# Reading a nanobody interface on a DUF4440 protein

How can a binder grip a surface where aromatic rings lie beside charged side chains, and where glycines offer little but backbone? This site on a DUF4440 domain-containing protein from Actinomycetes poses that problem for a nanobody. The structures and binding effects described here are a prediction model's plausible guesses, not measurements.

Target sequence: MPDSEREAELLDAERTLQAAQRAGDVAALDQLLVDQLIAIGPQGGKHTKREDLAAHRDRTSVIEELVEEELDLLVVGSTGVTFFLGRVAGVFDGGPFAARLRYTRTWIHDDAHGWRVLAAHISPV

Starting nanobody: EVQLVESGGGVVQPGRSLRLSCAASGFTFSEKNMHWVRQAPGKGLEWIGNIPPWGIAAYNPSLKSLVTISRDDSTNTLYLQMNSLRAEDTAIYYCARASSRRDEDGTITFEYWGKGTLVTVSS

In silico complex, binder last:
Amino acid sequence: MPDSEREAELLDAERTLQAAQRAGDVAALDQLLVDQLIAIGPQGGKHTKREDLAAHRDRTSVIEELVEEELDLLVVGSTGVTFFLGRVAGVFDGGPFAARLRYTRTWIHDDAHGWRVLAAHISPV
Amino acid sequence: EVQLVESGGGVVQPGRSLRLSCAASGFTFSEKNMHWVRQAPGKGLEWIGNIPPWGIAAYNPSLKSLVTISRDDSTNTLYLQMNSLRAEDTAIYYCARASSRRDEDGTITFEYWGKGTLVTVSS
Repeated sequence: MPDSEREAELLDAERTLQAAQRAGDVAALDQLLVDQLIAIGPQGGKHTKREDLAAHRDRTSVIEELVEEELDLLVVGSTGVTFFLGRVAGVFDGGPFAARLRYTRTWIHDDAHGWRVLAAHISPV
Repeated sequence: EVQLVESGGGVVQPGRSLRLSCAASGFTFSEKNMHWVRQAPGKGLEWIGNIPPWGIAAYNPSLKSLVTISRDDSTNTLYLQMNSLRAEDTAIYYCARASSRRDEDGTITFEYWGKGTLVTVSS
């Protein structure tokens, strides 16, 4: 039962992350990301946790619509991977933005923090 | 040094189509949202639209049926296709790059501009 229970918890964590991104909730994002996070953006650029939080805080990235079209999960022990496909719209870099994106997120679990994102890769579709 | 250079302007008859180009250099073009803006004689600036990286172009509602914005990140080039041109489309056309954040009232502040290219729609 541990993998099925952790899978349910990972699903909740993924959707909590999506809600935090939608709200620009920097405090919630801070709790869901490990300090060592590396995220690869759609153009191949590498970003740290600090940079990701700053984009929300500074409103360089403002998500107004986030629609989950597909979500797949994989859990092996304390490692989880989520595979998101969806439409994202809002404001990016000073203007209106809309795109269809795939996210692969690698999550780690521990009893003190639950699931947190260790790495992410974003690709345009 | 950021540089934006528009080309493709000229005199064109009403009803015709025209494609403008903007060559970009001095920054990572594939990471930036890019805009087209125009200024008709004696008028203020009019936002035409923008195209974010890997995203869908958005347009001024009054121009949506007349224009198409595209980009080629492999050549650092922004395009504006204009169709069914009218005399009121006579303007200087600029490509521009905005500040990273939107103003509180939704106004777009442009930090970098090209010199513009003149389009004259005349019989």

Residues are numbered sequentially along each chain, not by an antibody scheme. Each step mutates the baseline, the best nanobody so far.

## The aromatic patch and its rim

Step 1. The binder's Trp54, in the CDR2 loop, rests against target Pro42, Gln43, Phe92, Phe97 and Pro124. What does Trp54His do?

Prediction: The variant is a far poorer predicted binder, with no reliable placement on the target. Histidine is probably too small and polar to cover this mostly hydrophobic patch. Trp54 stays.

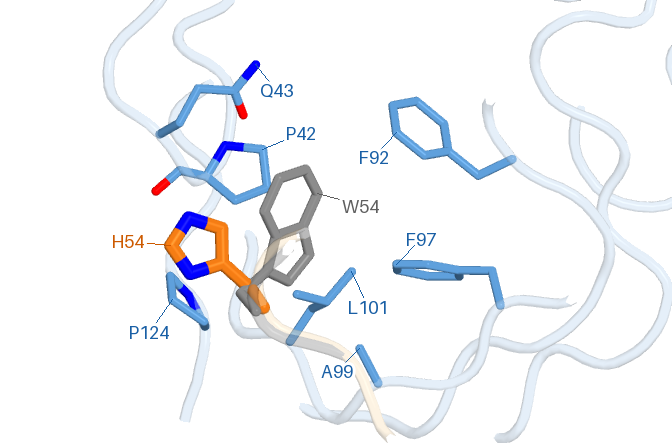
Trp54His overlaid on the baseline pose, with the old side chain gray, the new one orange, and target residues including Pro42, Phe92 and Phe97 blue. Throughout, dashed lines are the polar contacts of just the one model drawn; the discussion ignores those that don't recur across predictions.

Step 2. In CDR2, Pro53 lies against target Phe92, while CDR3's Arg102 touches target Val91 and forms a salt bridge with Glu64. How does Pro53Val/Arg102Lys fare?

Prediction: This pair gives a much poorer predicted binder and is dropped. Its pose is uncertain. Losing proline's rigidity may unsettle CDR2, but either mutation could be responsible.

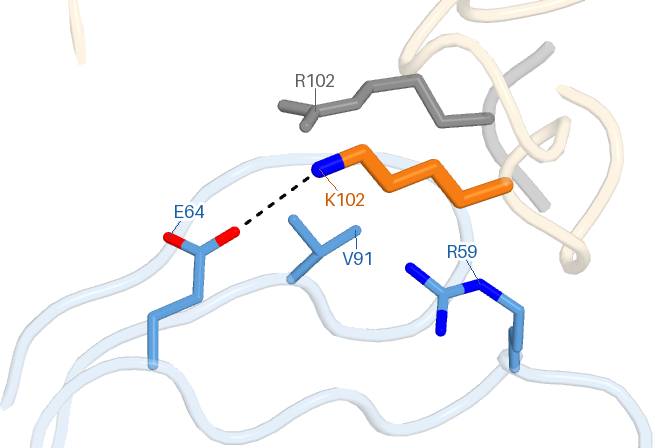
Arg102Lys beside target Arg59, Glu64 and Val91.

Step 3. Ser30 in CDR1 only grazes target Gln43. Does Ser30Asn matter?

Prediction: Predicted binding is about the same, so Ser30 remains. Asparagine also just brushes Gln43, suggesting a peripheral position, although binder Lys32 loses its packing against target Asp93.

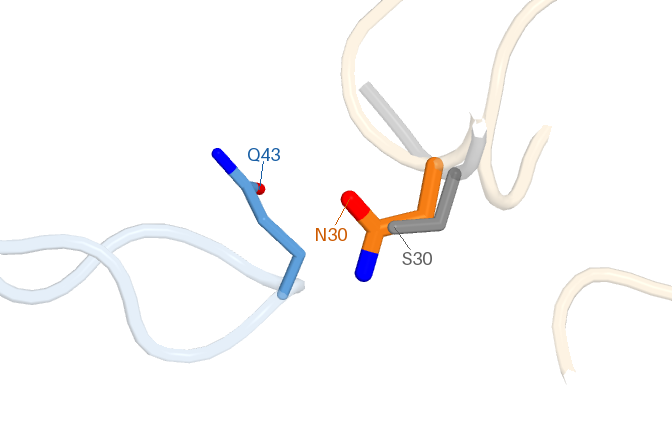
Ser30Asn near target Gln43.

Step 4. CDR1's Lys32 lies against target Asp93 in a salt bridge, and CDR3's Ser99 scarcely reaches Asp93 and Gly94. What follows from Lys32Arg/Ser99Arg?

Prediction: The result is a better predicted binder, and both mutations enter the baseline. Arg32 keeps the salt bridge, and Arg99 remains at the margin. The contacts do not explain the gain or show which mutation supplies it.

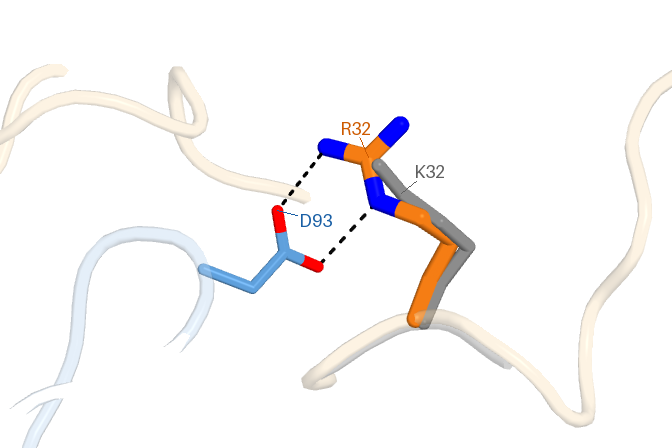
Lys32Arg with target Asp93.

## The target's Pro96 strand and Arg59 flank

Step 5. Asn50 in CDR2 touches target Pro96 and hydrogen-bonds to its backbone. What is the effect of Asn50Met?

Prediction: Methionine makes a far poorer predicted binder, without a dependable pose. Its longer side chain cannot donate that hydrogen bond, a likely cause. Asn50 is retained.

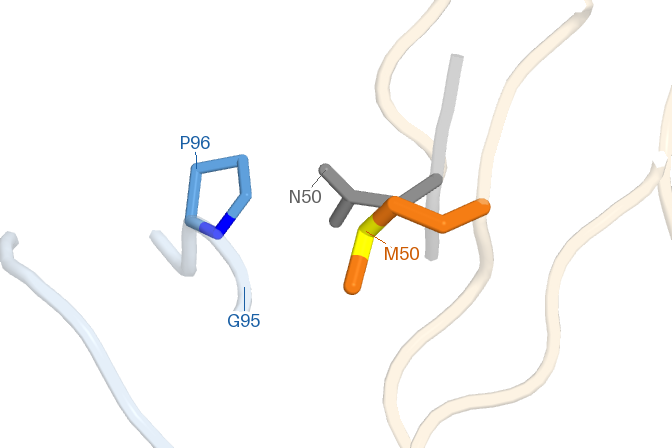
Asn50Met beside target Gly95 and Pro96.

Step 6. CDR2's Pro52 sits against target Phe97. How does Pro52Ser compare?

Prediction: It is a better predicted binder and becomes the baseline. Ser52 hardly touches Phe97, but binder Ile56 now meets target Phe97 and Ala99, and binder His35 hydrogen-bonds to the backbone of target Gly94. In exchange, binder Asn33 and Ile56 lose hydrogen bonds to the target backbone at Phe92 and Ala98 respectively, and Trp54 leaves target Pro124. A small, more flexible residue may let the loop settle more favorably.

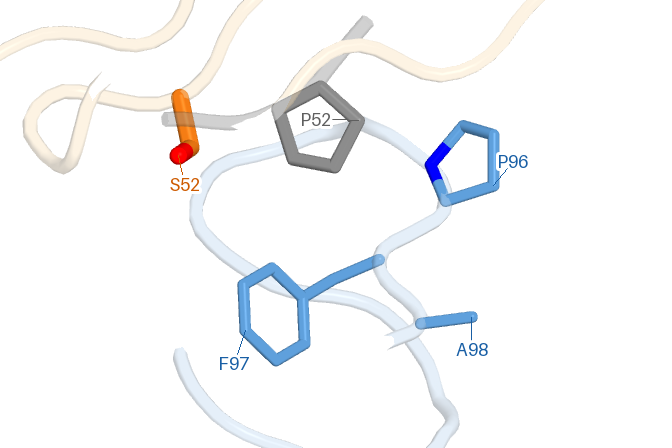
Pro52Ser with target Pro96, Phe97 and Ala98.

Step 7. Binder Arg102 now touches target Val62 and Val91 and pairs with Glu64. It shares a backbone hydrogen bond with target Arg59, whose positive charge lies near its own. What happens with Arg102Leu?

Prediction: Leucine yields a better predicted binder and is carried forward. The salt bridge goes, but Leu102 keeps the valine contacts and backbone bonding and now nestles against Arg59. Binder Ser100 and Asp103 gain hydrogen bonds through their backbones to target Gly94 and Arg59 respectively, while Asn50 shifts its packing from target Pro96 to Gly95. Relieving charge repulsion beside a nonpolar patch plausibly outweighs the lost ion pair.

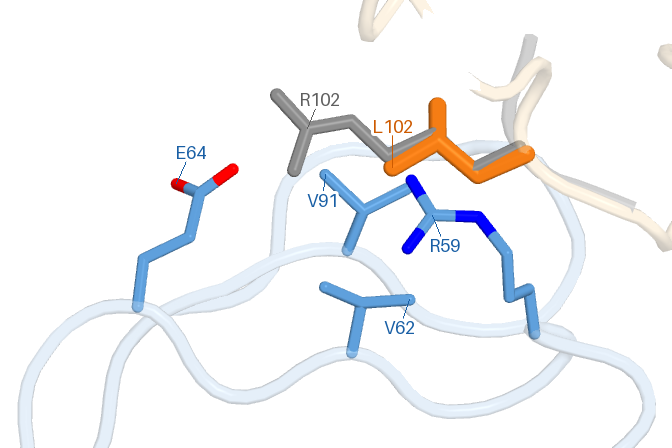
Arg102Leu among target Arg59, Val62, Glu64 and Val91.

Step 8. Binder Arg32 pairs with target Asp93. In CDR3, Arg101 leans on target Asp58 and Arg59 and hydrogen-bonds to the Asp58 backbone. Where does Arg32Tyr/Arg101Lys lead?

Prediction: It is a much poorer predicted binder, with no trustworthy pose, and both arginines stay. Tyrosine cannot form the salt bridge, and lysine has fewer hydrogen-bonding options than arginine. Either loss might matter.

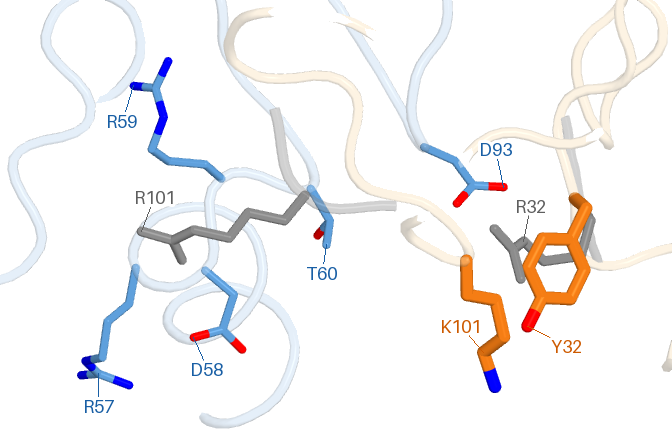
Arg32Tyr/Arg101Lys overlaid on the baseline pose, near target Asp58, Arg59 and Asp93.

Step 9. Binder Ser52 skims target Phe97, and CDR3's Ile108 contacts target Val91, Gly94 and Pro96. What comes of Ser52Trp/Ile108Leu?

Prediction: A far poorer predicted binder results, and neither mutation is kept. Trp52 contacts target Phe92, Gly95, Pro96 and Phe97 and hydrogen-bonds to the Phe92 backbone, while Leu108 touches only Gly94 and Gly95. Binder Asn50 loses its hold on Gly95 and Pro96, and Pro53 leaves Phe92. The large ring may displace useful neighbors, though the leucine could also contribute.

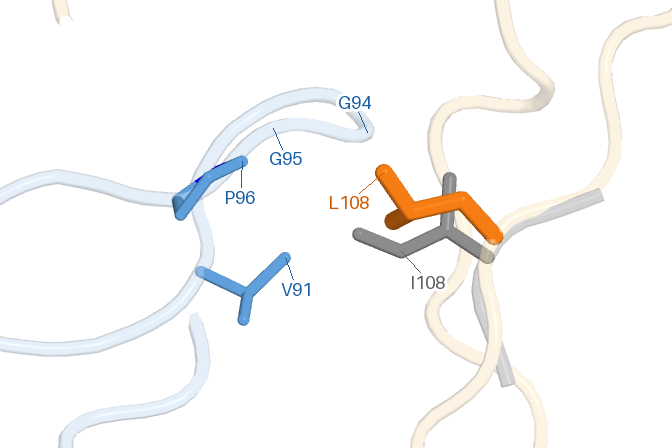
Ile108Leu with target Val91, Gly94, Gly95 and Pro96.

## The target's glycine and proline segment

Step 10. The binder's Ala98, in CDR3, lies against target Gly94. What does Ala98Leu change?

Prediction: This is a far poorer predicted binder that cannot be placed with confidence. The close approach to glycine probably leaves no room for leucine, so alanine stays.

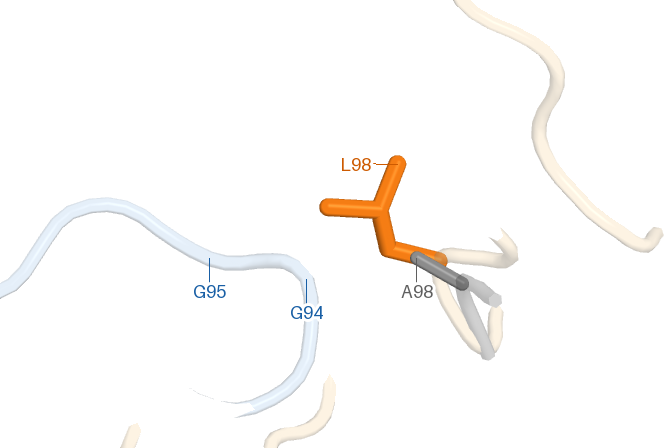
Ala98Leu overlaid on the baseline pose, beside target Gly94 and Gly95.

Step 11. Binder Asn50 touches target Gly95 and hydrogen-bonds to the Pro96 backbone. How does Asn50Phe perform?

Prediction: Phenylalanine gives a much poorer predicted binder, with an unresolved pose, and is discarded. Like methionine, it adds bulk and removes the amide, suggesting that this position needs a compact hydrogen-bond donor.

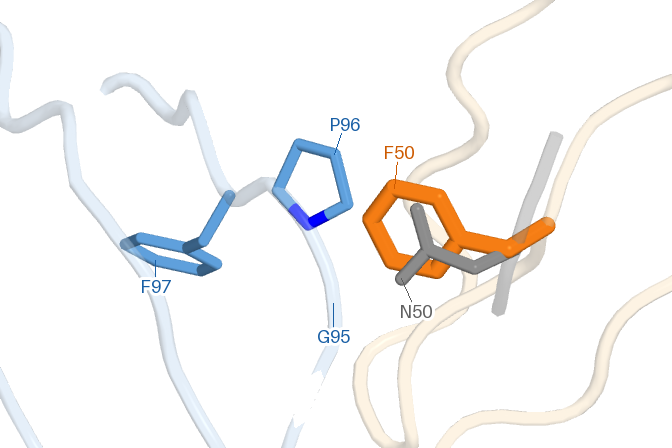
Asn50Phe near target Gly95, Pro96 and Phe97.

Step 12. Ala58 in CDR2 rests on target Pro96. Does Ala58Val make a difference?

Prediction: The variant is a comparable predicted binder, and the baseline stands. Valine reaches target Phe97 as well as Pro96, so there seems to be spare room but little reward for filling it.

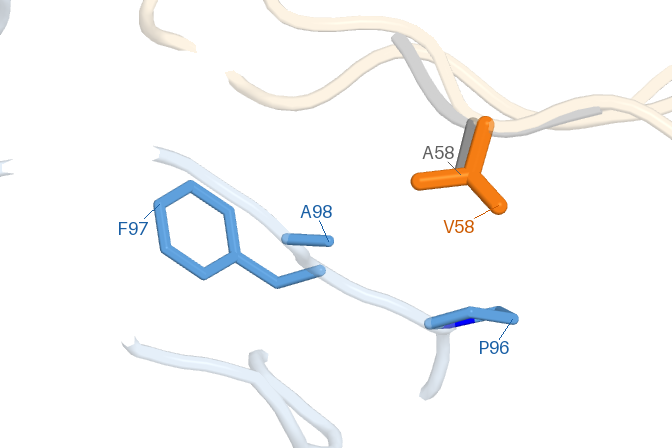
Ala58Val beside target Pro96, Phe97 and Ala98.

## Around the target's Val91, Phe92 and Asp93

Step 13. CDR1's Asn33 touches target Asp93 and hydrogen-bonds to it through its own backbone. What does Asn33Lys bring?

Prediction: It is a far poorer predicted binder, so Asn33 remains. Lysine keeps the Asp93 contacts and adds hydrogen bonds to the target backbone at Phe92, Gly95 and Pro96, but binder Asn50 and Ile108 lose packing against Gly95 and Pro96 respectively. Fitting a long, charged side chain here may cost more than its bonds repay.

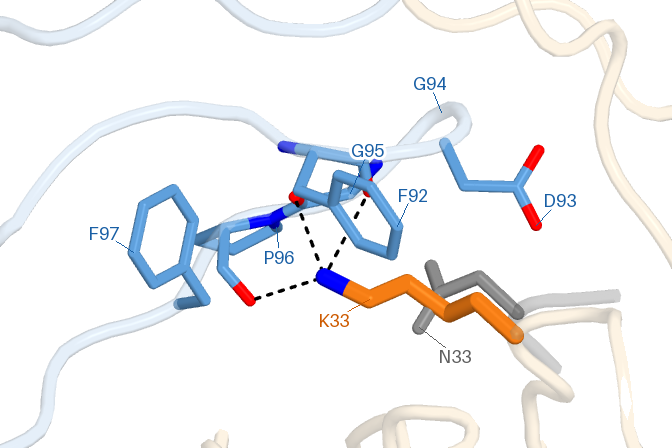
Asn33Lys along target Phe92 through Phe97.

Step 14. Binder Arg32 forms its salt bridge with target Asp93, and binder Pro53 meets target Phe92. How does Arg32Lys/Pro53Ala turn out?

Prediction: The pair makes a much poorer predicted binder, lacking a reliable pose, and is set aside. Lys32 pairs with Asp93 in the starting design, so suspicion falls on losing Pro53, as in step 2, although no variant tests that alone.

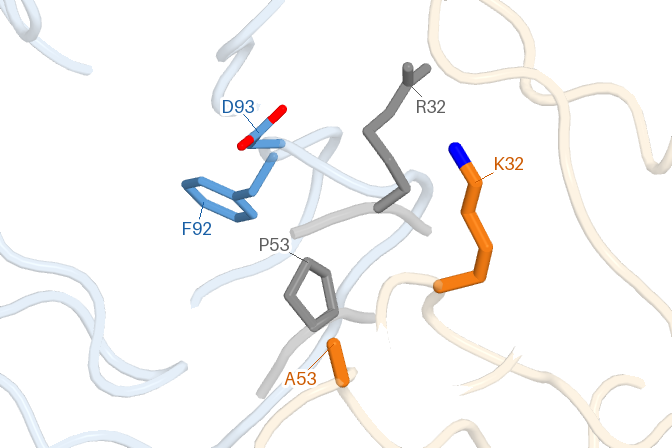
Arg32Lys/Pro53Ala with target Phe92 and Asp93.

Step 15. Binder Leu102 contacts target Arg59, Val62 and Val91, and its backbone hydrogen-bonds to Arg59. What about Leu102Trp?

Prediction: Predicted binding is essentially unchanged, and leucine stays. Tryptophan preserves the backbone bonding and valine contacts, trading packing against Arg59 for target Gly94. Binder His35 and Ser100 lose their hydrogen bonds to Gly94, and Asn50 leaves target Gly95, perhaps offsetting any benefit from the ring.

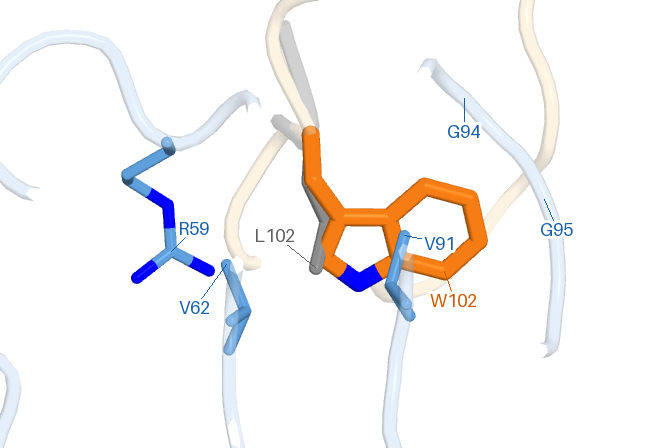
Leu102Trp among target Arg59, Val62, Val91 and Gly94.

Step 16. Binder Asn33 still lies against target Asp93, bonded through its own backbone. What is the outcome of Asn33Trp?

Prediction: Tryptophan produces a far poorer predicted binder with no settled pose, and is not kept. Together with the lysine result, this suggests that position 33 has little room for larger side chains.

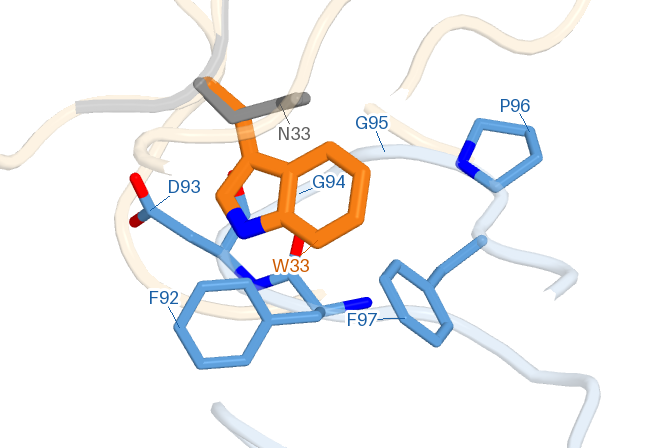
Asn33Trp overlaid on the baseline pose, along target Phe92 through Phe97.

## The whole interface

The best design carries Lys32Arg/Pro52Ser/Ser99Arg/Arg102Leu. It is a far better predicted binder than the starting nanobody, and its interface is modelled with confidence.

Final nanobody: EVQLVESGGGVVQPGRSLRLSCAASGFTFSERNMHWVRQAPGKGLEWIGNISPWGIAAYNPSLKSLVTISRDDSTNTLYLQMNSLRAEDTAIYYCARARSRLDEDGTITFEYWGKGTLVTVSS

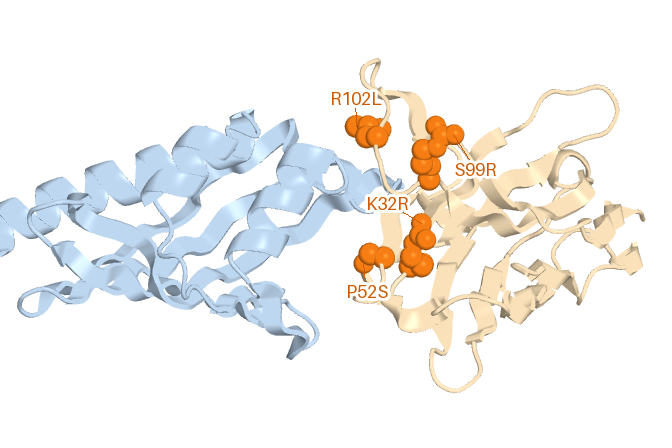
The final complex, with the target pale blue, the binder pale orange, and side chains that differ from the start as orange spheres.

The predictions favor a binder that fits closely around the target's Val91 to Phe97 stretch. On the aromatic patch, they favor the binder's broad Trp54 ring, supported by nonpolar Ile56 and probably a rigid Pro53, with a small serine at 52. Target Asp93 is met by positive Arg32 and by hydrogen bonds from Asn33 and Ser100. Along target Gly94 to Pro96, binder His35 and Asn50 bond to exposed backbone, while Trp47, Ile108 and the small Ala58 and Ala98 supply packing.

On the flank, the predictions favor an uncharged, hydrophobic residue at binder position 102, beside the target's valines and Arg59. Binder Arg101 bonds to the backbone of target Asp58, and binder Glu104 pairs with Arg59.

The changes to avoid, by these predictions, are a smaller polar ring at binder position 54, bulky nonpolar replacements for Asn50, large side chains at 33 or 98, and arginine at 102. Extra contacts alone are a weak guide, especially when they come at the expense of a neighbor's packing or hydrogen bonds to the target backbone.